The surface this binder covers on its target, a YciI family protein from Cryptosporangium, is mostly helical, with a little strand and loop alongside. It mixes nonpolar side chains with threonines and charged groups. The binder is an 89-residue minibinder. Every gain, loss or lack of change described here is a computed estimate rather than a measurement, as is every structure.

Target sequence: MIYAYNLLSPRPSFVTDMTDDEKAAMAAHTEYWKGLLADGVAVCFGAVLDPAGPYGLAVVEADDQAHIEQIAANDPAVRSGMTAKFHPMPGGFVRPVPAATR

Starting binder: MSEERRAKFEKLAEALYENPEGLLADPNIPEEYKQRVRILIDLGAMVIKQQESEPGLSDEEKKRNVIETLSFIASNLFDMDGLLALLFQ

Here is the predicted structure of the unmutated complex.
Amino acid sequence: MIYAYNLLSPRPSFVTDMTDDEKAAMAAHTEYWKGLLADGVAVCFGAVLDPAGPYGLAVVEADDQAHIEQIAANDPAVRSGMTAKFHPMPGGFVRPVPAATR
Amino acid sequence: MSEERRAKFEKLAEALYENPEGLLADPNIPEEYKQRVRILIDLGAMVIKQQESEPGLSDEEKKRNVIETLSFIASNLFDMDGLLALLFQ
């Protein structure tokens, strides 16, 4: 099942004014999601620079709700106290993998 | 993050601080990285404005804070390692 996974920012200015503790959590969070990307669990992830407030976005192929809950619980940003939300994207459309990358 | 990778991102951030238009004018940099650099330049301008409103900071402290913030964004929030490979081979 594909899920939309969102990491909520604590404030609209977060990208430019992180504390040292927030930077450490976000650096660990990025390494965690790079691992999920390399494992093929994450389809893509990144920061969305919404002027109303930045947020993290990932498109995730998880087995079920228990799996996406575990992914969220292990996210270093969530362990540091940030909020993650995730929702099923049933029948999500994913572009084909280009033949040259296969 | 390795010390070498951290140092390269700090040099990128310093270059963006000192001459933000330099990378945009470089014909050897692919357009997709120039689009990301333009966003980094805009974020840098926001950080500069934030630092200018802080009482008690010297000009060098403000500069250091801007460079550290840009270095963090480029190394941890954006996929920029491909640009480093072009700049620092």

On the binder's third helix, Leu43 rests on target Val15, while Val47 and Gln50 meet target Thr16. Its fourth helix presents Thr69, Phe72, Ile73, Asn76 and Leu77, and its Phe78 reaches target Leu49 from a loop. All mutations are in the binder, and each mutant is made from and compared with the current lead, initially this design.

What happens when Met46 goes to Lys, Asn76 to Arg and Phe78 to Leu?

Result: The mutant is far less likely to bind, by the model. In the current lead, Met46 grazes target Thr16, Asn76 sits on target Ala27, and Phe78 covers target Leu49. The mutant cannot be placed reliably, so the added charges and the lost ring all remain suspects.

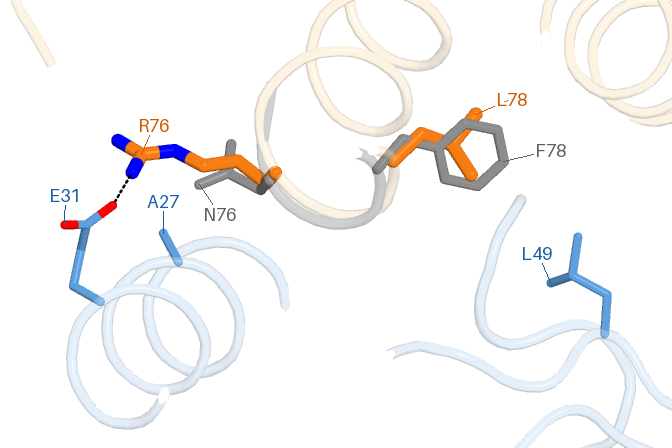
Asn76 to Arg and Phe78 to Leu near target Ala27, Glu31 and Leu49, with old side chains gray, new ones orange and target residues blue. Dashes in these pictures mark polar contacts in a single prediction; the description keeps to bonds found in a majority of the models.

How does the binder fare with Ile73 to Val and Asp81 to Phe?

Result: The pair is predicted to impair binding. Valine, one carbon shorter, only brushes the target Val15 that Ile73 rests against. Phe81 finds no stable partner, and binder Leu77 loses target Met18. Looser nonpolar packing is a plausible cause.

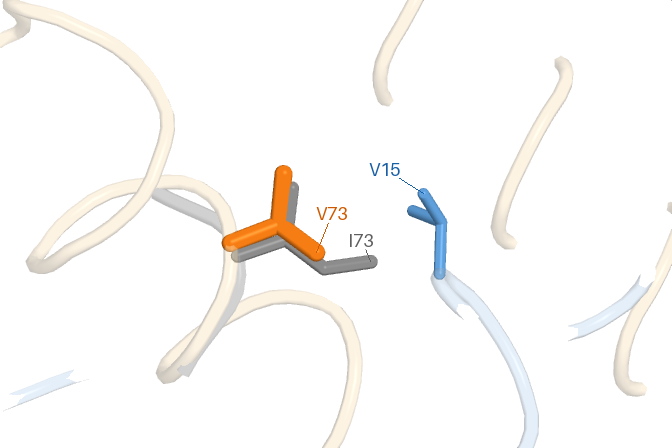
Ile73 to Val beside target Val15.

What about Leu77 to Phe with Asp81 to Met?

Result: Binding is predicted to be greatly impaired. Phe77 keeps target Met18 and adds target Val15, Met26 and Ala47, while Met81 makes no lasting contact. However, binder Asn76 loses its packing with target Ala27, as does binder Phe78 with target Leu49. The ring may win its contacts by displacing its neighbors.

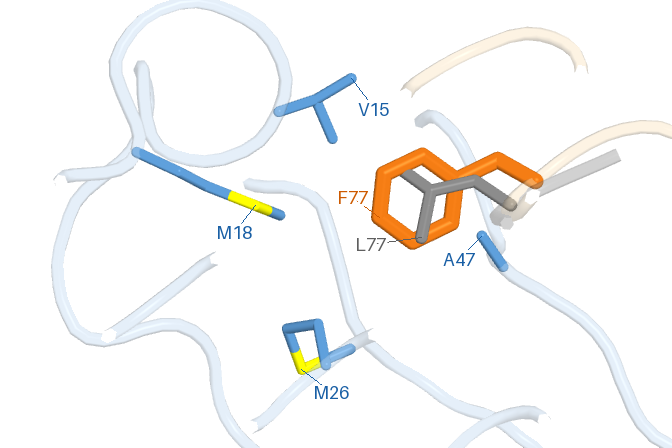
Leu77 to Phe among target Val15, Met18, Met26 and Ala47.

What follows from Phe72 to Arg, Leu77 to Met and Asp81 to Arg?

Result: By the model, binding becomes much less likely, and no dependable arrangement emerges. The Phe72 ring lies against target Met18, Lys23 and Met26, a largely greasy site that probably suits a charged group poorly, though the other mutations may contribute.

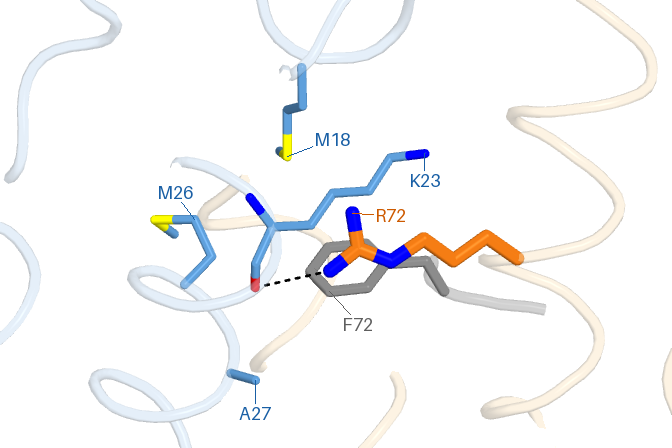
Phe72 to Arg with target Met18, Lys23, Met26 and Ala27.

What do Asn76 to Val and Leu77 to Val do together?

Result: They are predicted to impair binding. Val76 keeps target Ala27 and adds target Met26. The hydrogen bond to target Thr30 survives, since it uses the binder's backbone. Val77, however, falls short of target Met18, and binder Leu43 loses target Val15, losses that may outweigh the gain.

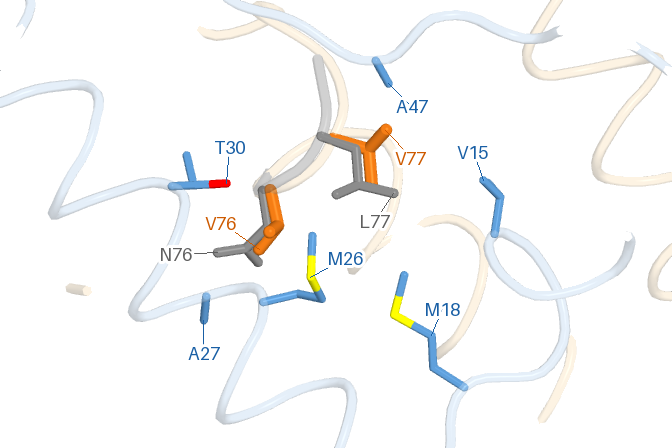
Asn76 to Val and Leu77 to Val with target Met18, Met26, Ala27 and Thr30.

How do Leu43 to Val and Asp81 to Glu affect the design?

Result: This mutant is much less likely to bind, by the model. Val43 only skims target Val15 and Thr16, Glu81 has no steady partner, and binder Leu77 parts from target Met18. Both mutations preserve chemical character, which suggests that side-chain length and shape matter.

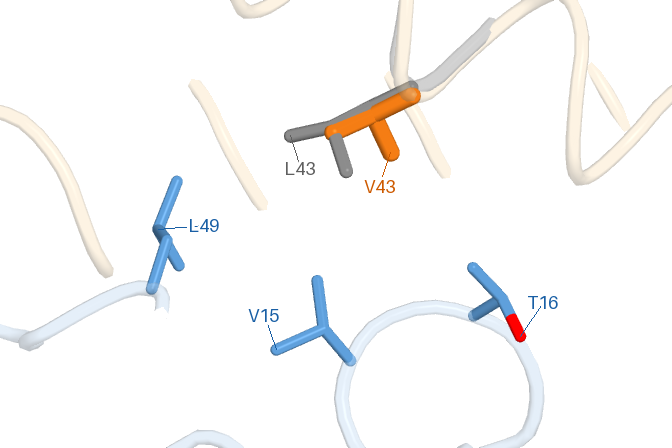
Leu43 to Val near target Val15, Thr16 and Leu49.

What if Ile39 goes to Ala, Phe72 to Tyr and Asp81 to Val?

Result: The combination is predicted to impair binding severely. Tyr72 gains a hydrogen bond to the backbone of target Lys23 but gives up target Met26. Binder positions 39 and 81 have little contact before or after. The new bond may be poor compensation for the lost packing, although the tyrosine is not tested alone.

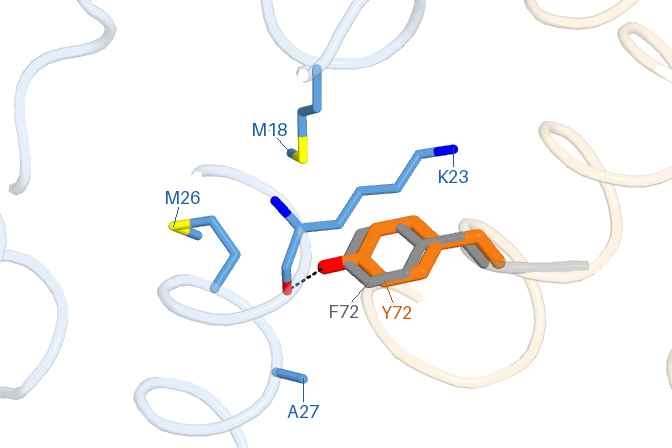
Phe72 to Tyr with target Met18, Lys23, Met26 and Ala27.

Where do Thr69 to Asn and Leu77 to Ile leave the design?

Result: It is about as likely to bind as before, by the model, and the starting design remains the current lead. Asn69 loosens the contact with target Thr16, and Ile77 that with target Met18. Binder Leu43 and Met46 settle against target Thr16, perhaps making up the difference.

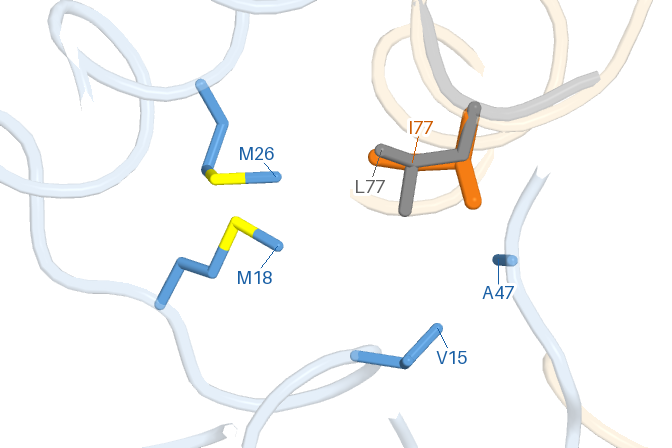
Leu77 to Ile near target Val15, Met18, Met26 and Ala47.

What comes of Leu43 to Asn, Phe72 to Leu and Asn76 to Asp?

Result: The model finds binding far less likely and gives no trustworthy complex. A polar amide replaces the leucine on target Val15, the ring on the target's methionines disappears, and a charge replaces the neutral group on target Ala27. Any of these could be costly.

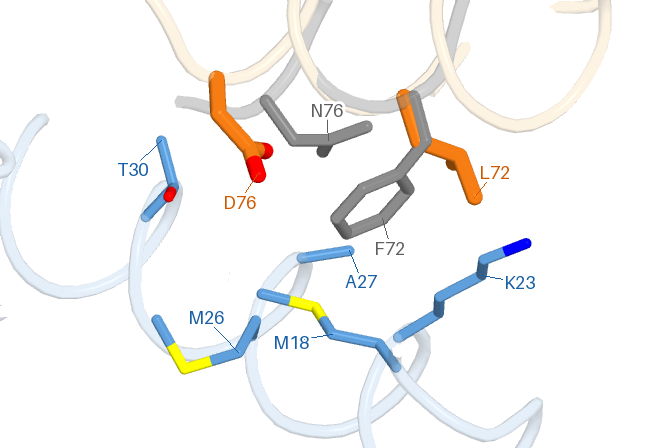
Phe72 to Leu and Asn76 to Asp, overlaid on the earlier design's pose, with target Met18, Met26, Ala27 and Thr30.

How does Phe72 to Tyr fare alongside Phe78 to Val?

Result: The pair is predicted to impair binding greatly, leaving the binder's position uncertain. A hydroxyl may be awkward near target Met18 and Met26, and valine may be too short to reach target Leu49 as Phe78 does.

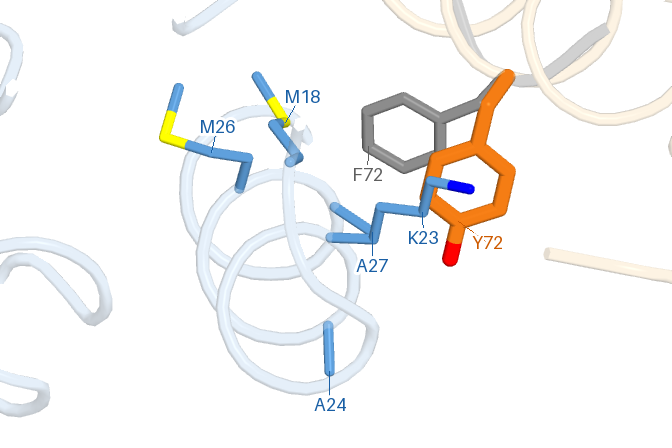
Phe72 to Tyr, overlaid on the earlier design's pose, with target Met18, Lys23, Ala24 and Met26.

What happens with Arg5 to Lys, Val47 to Arg and Leu77 to Ile?

Result: The mutant is more likely to bind, by the model, and becomes the current lead with all three mutations. Arg5 sits near the equally positive target Lys34, whereas Lys5 makes no steady contact here, possibly easing repulsion. Arg47 keeps the valine's contact with target Thr16, which binder Leu43 now also meets. Ile77 touches target Met18, Met26 and Ala47 only lightly. No single mutation can take the credit.

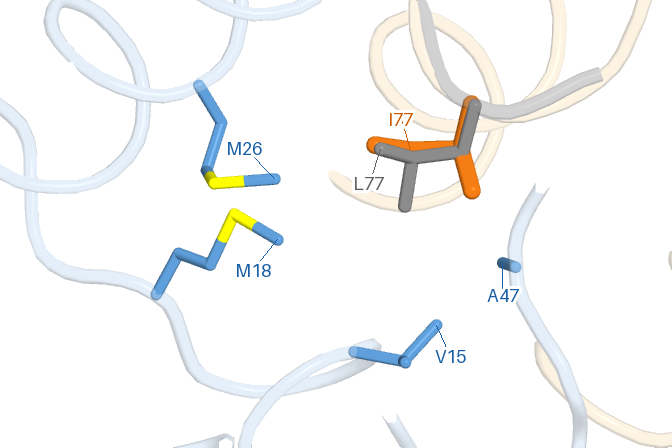
Leu77 to Ile with target Val15, Met18, Met26 and Ala47.

What do Lys8 to Ile, Leu23 to Phe and Leu43 to Tyr bring?

Result: They are predicted to impair binding sharply, and no reliable placement is found. Tyrosine may be too bulky where Leu43 fits against target Val15 and Thr16. Binder Lys8 and Leu23 have no stable target contacts, but changing them could disturb the binder's own fold.

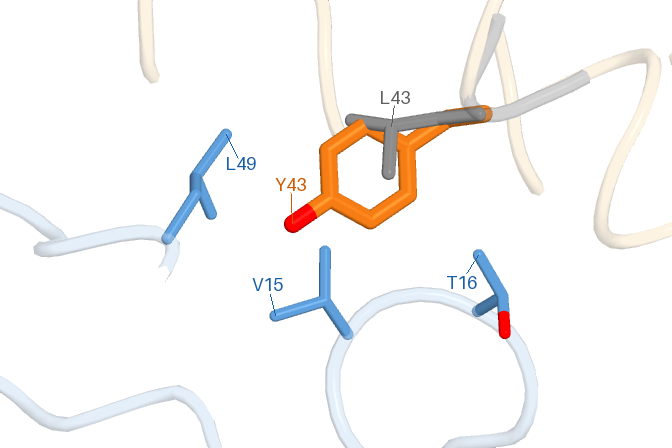
Leu43 to Tyr, overlaid on the earlier design's pose, near target Val15, Thr16 and Leu49.

And Leu43 to Ile, Ile73 to Met and Asn76 to Glu?

Result: Binding is less likely, by the model. Ile43 and Met73 both keep target Val15, but Ile43 and binder Thr69 lose target Thr16. Glu76 retains the asparagine's contacts while bringing a negative charge close to target Glu31. These costs may exceed the benefit of binder Met46 reaching target Thr16 and binder Ile77 reaching target Met26.

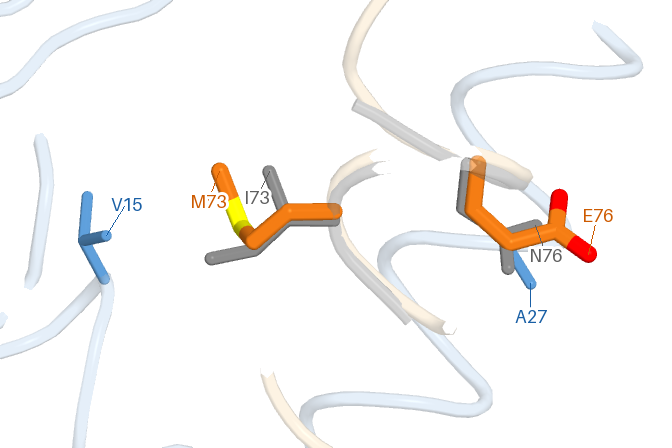
Asn76 to Glu and Ile73 to Met with target Val15 and Ala27.

What is the effect of Ile39 to Ala with Phe72 to Lys?

Result: The mutant is far less likely to bind, by the model, and its bound position is unresolved. Ile39 only grazes target Leu49, while Phe72 in the current lead spans target Met18, Lys23, Met26 and Ala27. A flexible, charged lysine probably cannot replace that broad, flat contact.

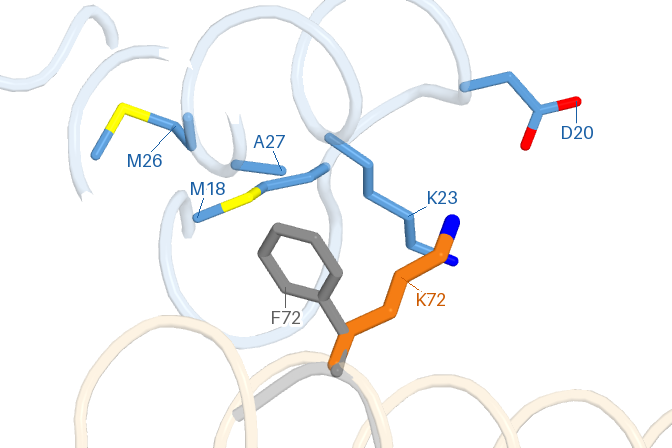
Phe72 to Lys, overlaid on the earlier design's pose, with target Met18, Asp20, Lys23 and Met26.

How does the design respond to Leu43 to Gln and Phe72 to Tyr?

Result: Binding is predicted to be heavily impaired, with no credible complex to inspect. Both mutations add polar groups to side chains that cover nonpolar target residues, including Val15 and Met18. The cost of stripping water from such groups may explain the loss.

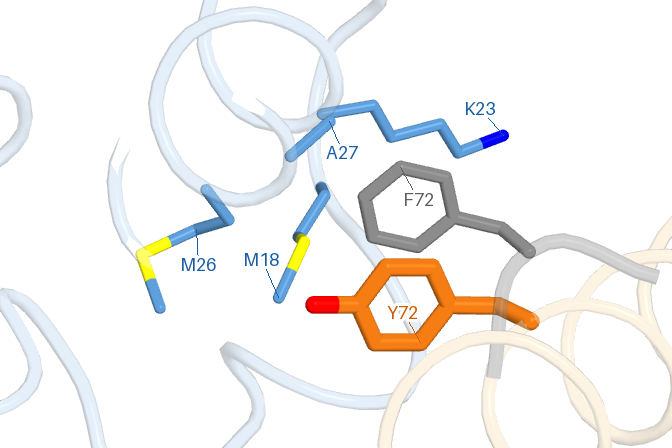
Phe72 to Tyr beside target Met18, Lys23, Met26 and Ala27.

What if Phe72 goes to Leu, Ile77 to Val and Phe78 to Tyr?

Result: By the model, this mutant is much less likely to bind and has no well-defined placement. Two side chains facing the target's methionines shrink, and the ring on target Leu49 gains a hydroxyl. Being nonpolar may not be enough at binder position 72, though the three effects cannot be separated.

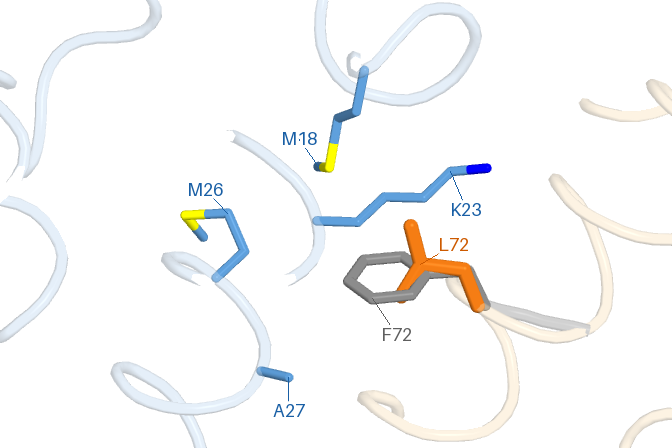
Phe72 to Leu, overlaid on the earlier design's pose, with target Met18, Lys23, Met26 and Ala27.

What follows from Arg47 to Lys and Asn76 to Tyr?

Result: The pair is predicted to improve binding, and both mutations pass into the current lead. Lys47 stays against target Thr16 and adds a hydrogen bond to its backbone. Tyr76 keeps target Ala27 and the backbone hydrogen bond to target Thr30, and now also lies against that threonine. Each adds to the contacts it inherits, so either or both may be responsible.

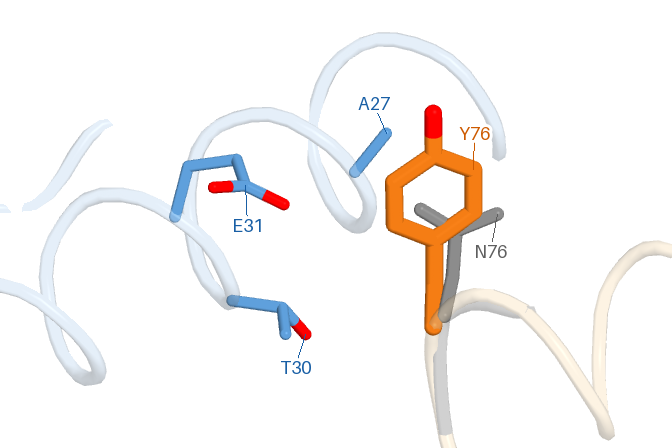
Asn76 to Tyr with target Ala27, Thr30 and Glu31.

This mutant is the best design overall and is more likely to bind than the start, by the model. Relative to the start, it carries Arg5 to Lys, Val47 to Lys, Asn76 to Tyr and Leu77 to Ile.

Final binder: MSEEKRAKFEKLAEALYENPEGLLADPNIPEEYKQRVRILIDLGAMKIKQQESEPGLSDEEKKRNVIETLSFIASYIFDMDGLLALLFQ

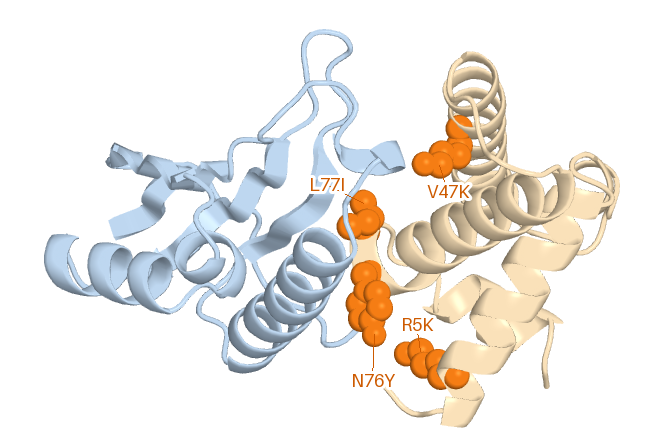
The whole final complex, with the target pale blue, the binder pale orange and side chains that differ from the start as orange spheres.

For this target, the predictions favor closely fitted nonpolar side chains on the binder: Phe72 across target Met18, Lys23, Met26 and Ala27, Leu43 and Ile73 on target Val15, and Phe78 on target Leu49. Around them, they favor binder Lys47 and Gln50 hydrogen bonding to target Thr16, binder Thr69 resting against it, and binder Tyr76 covering target Ala27 and Thr30. Leucine or isoleucine suits binder position 77.

Charge matching appears less strict. In the final model, binder Glu68 forms a salt bridge with target Lys23 despite lying near target Asp20, and binder Lys5 is close to target Lys34, so relief of that repulsion does not seem essential.

The predictions argue against replacing binder Phe72, Leu43 or Phe78, even with close relatives, against shortening Ile73, and against a charge at binder position 76 or a ring at 77. Because mutations always come in groups here, these are patterns across mutants rather than isolated effects. The clearest is at Phe72, where every mutant lacking the phenylalanine is predicted to be far less likely to bind.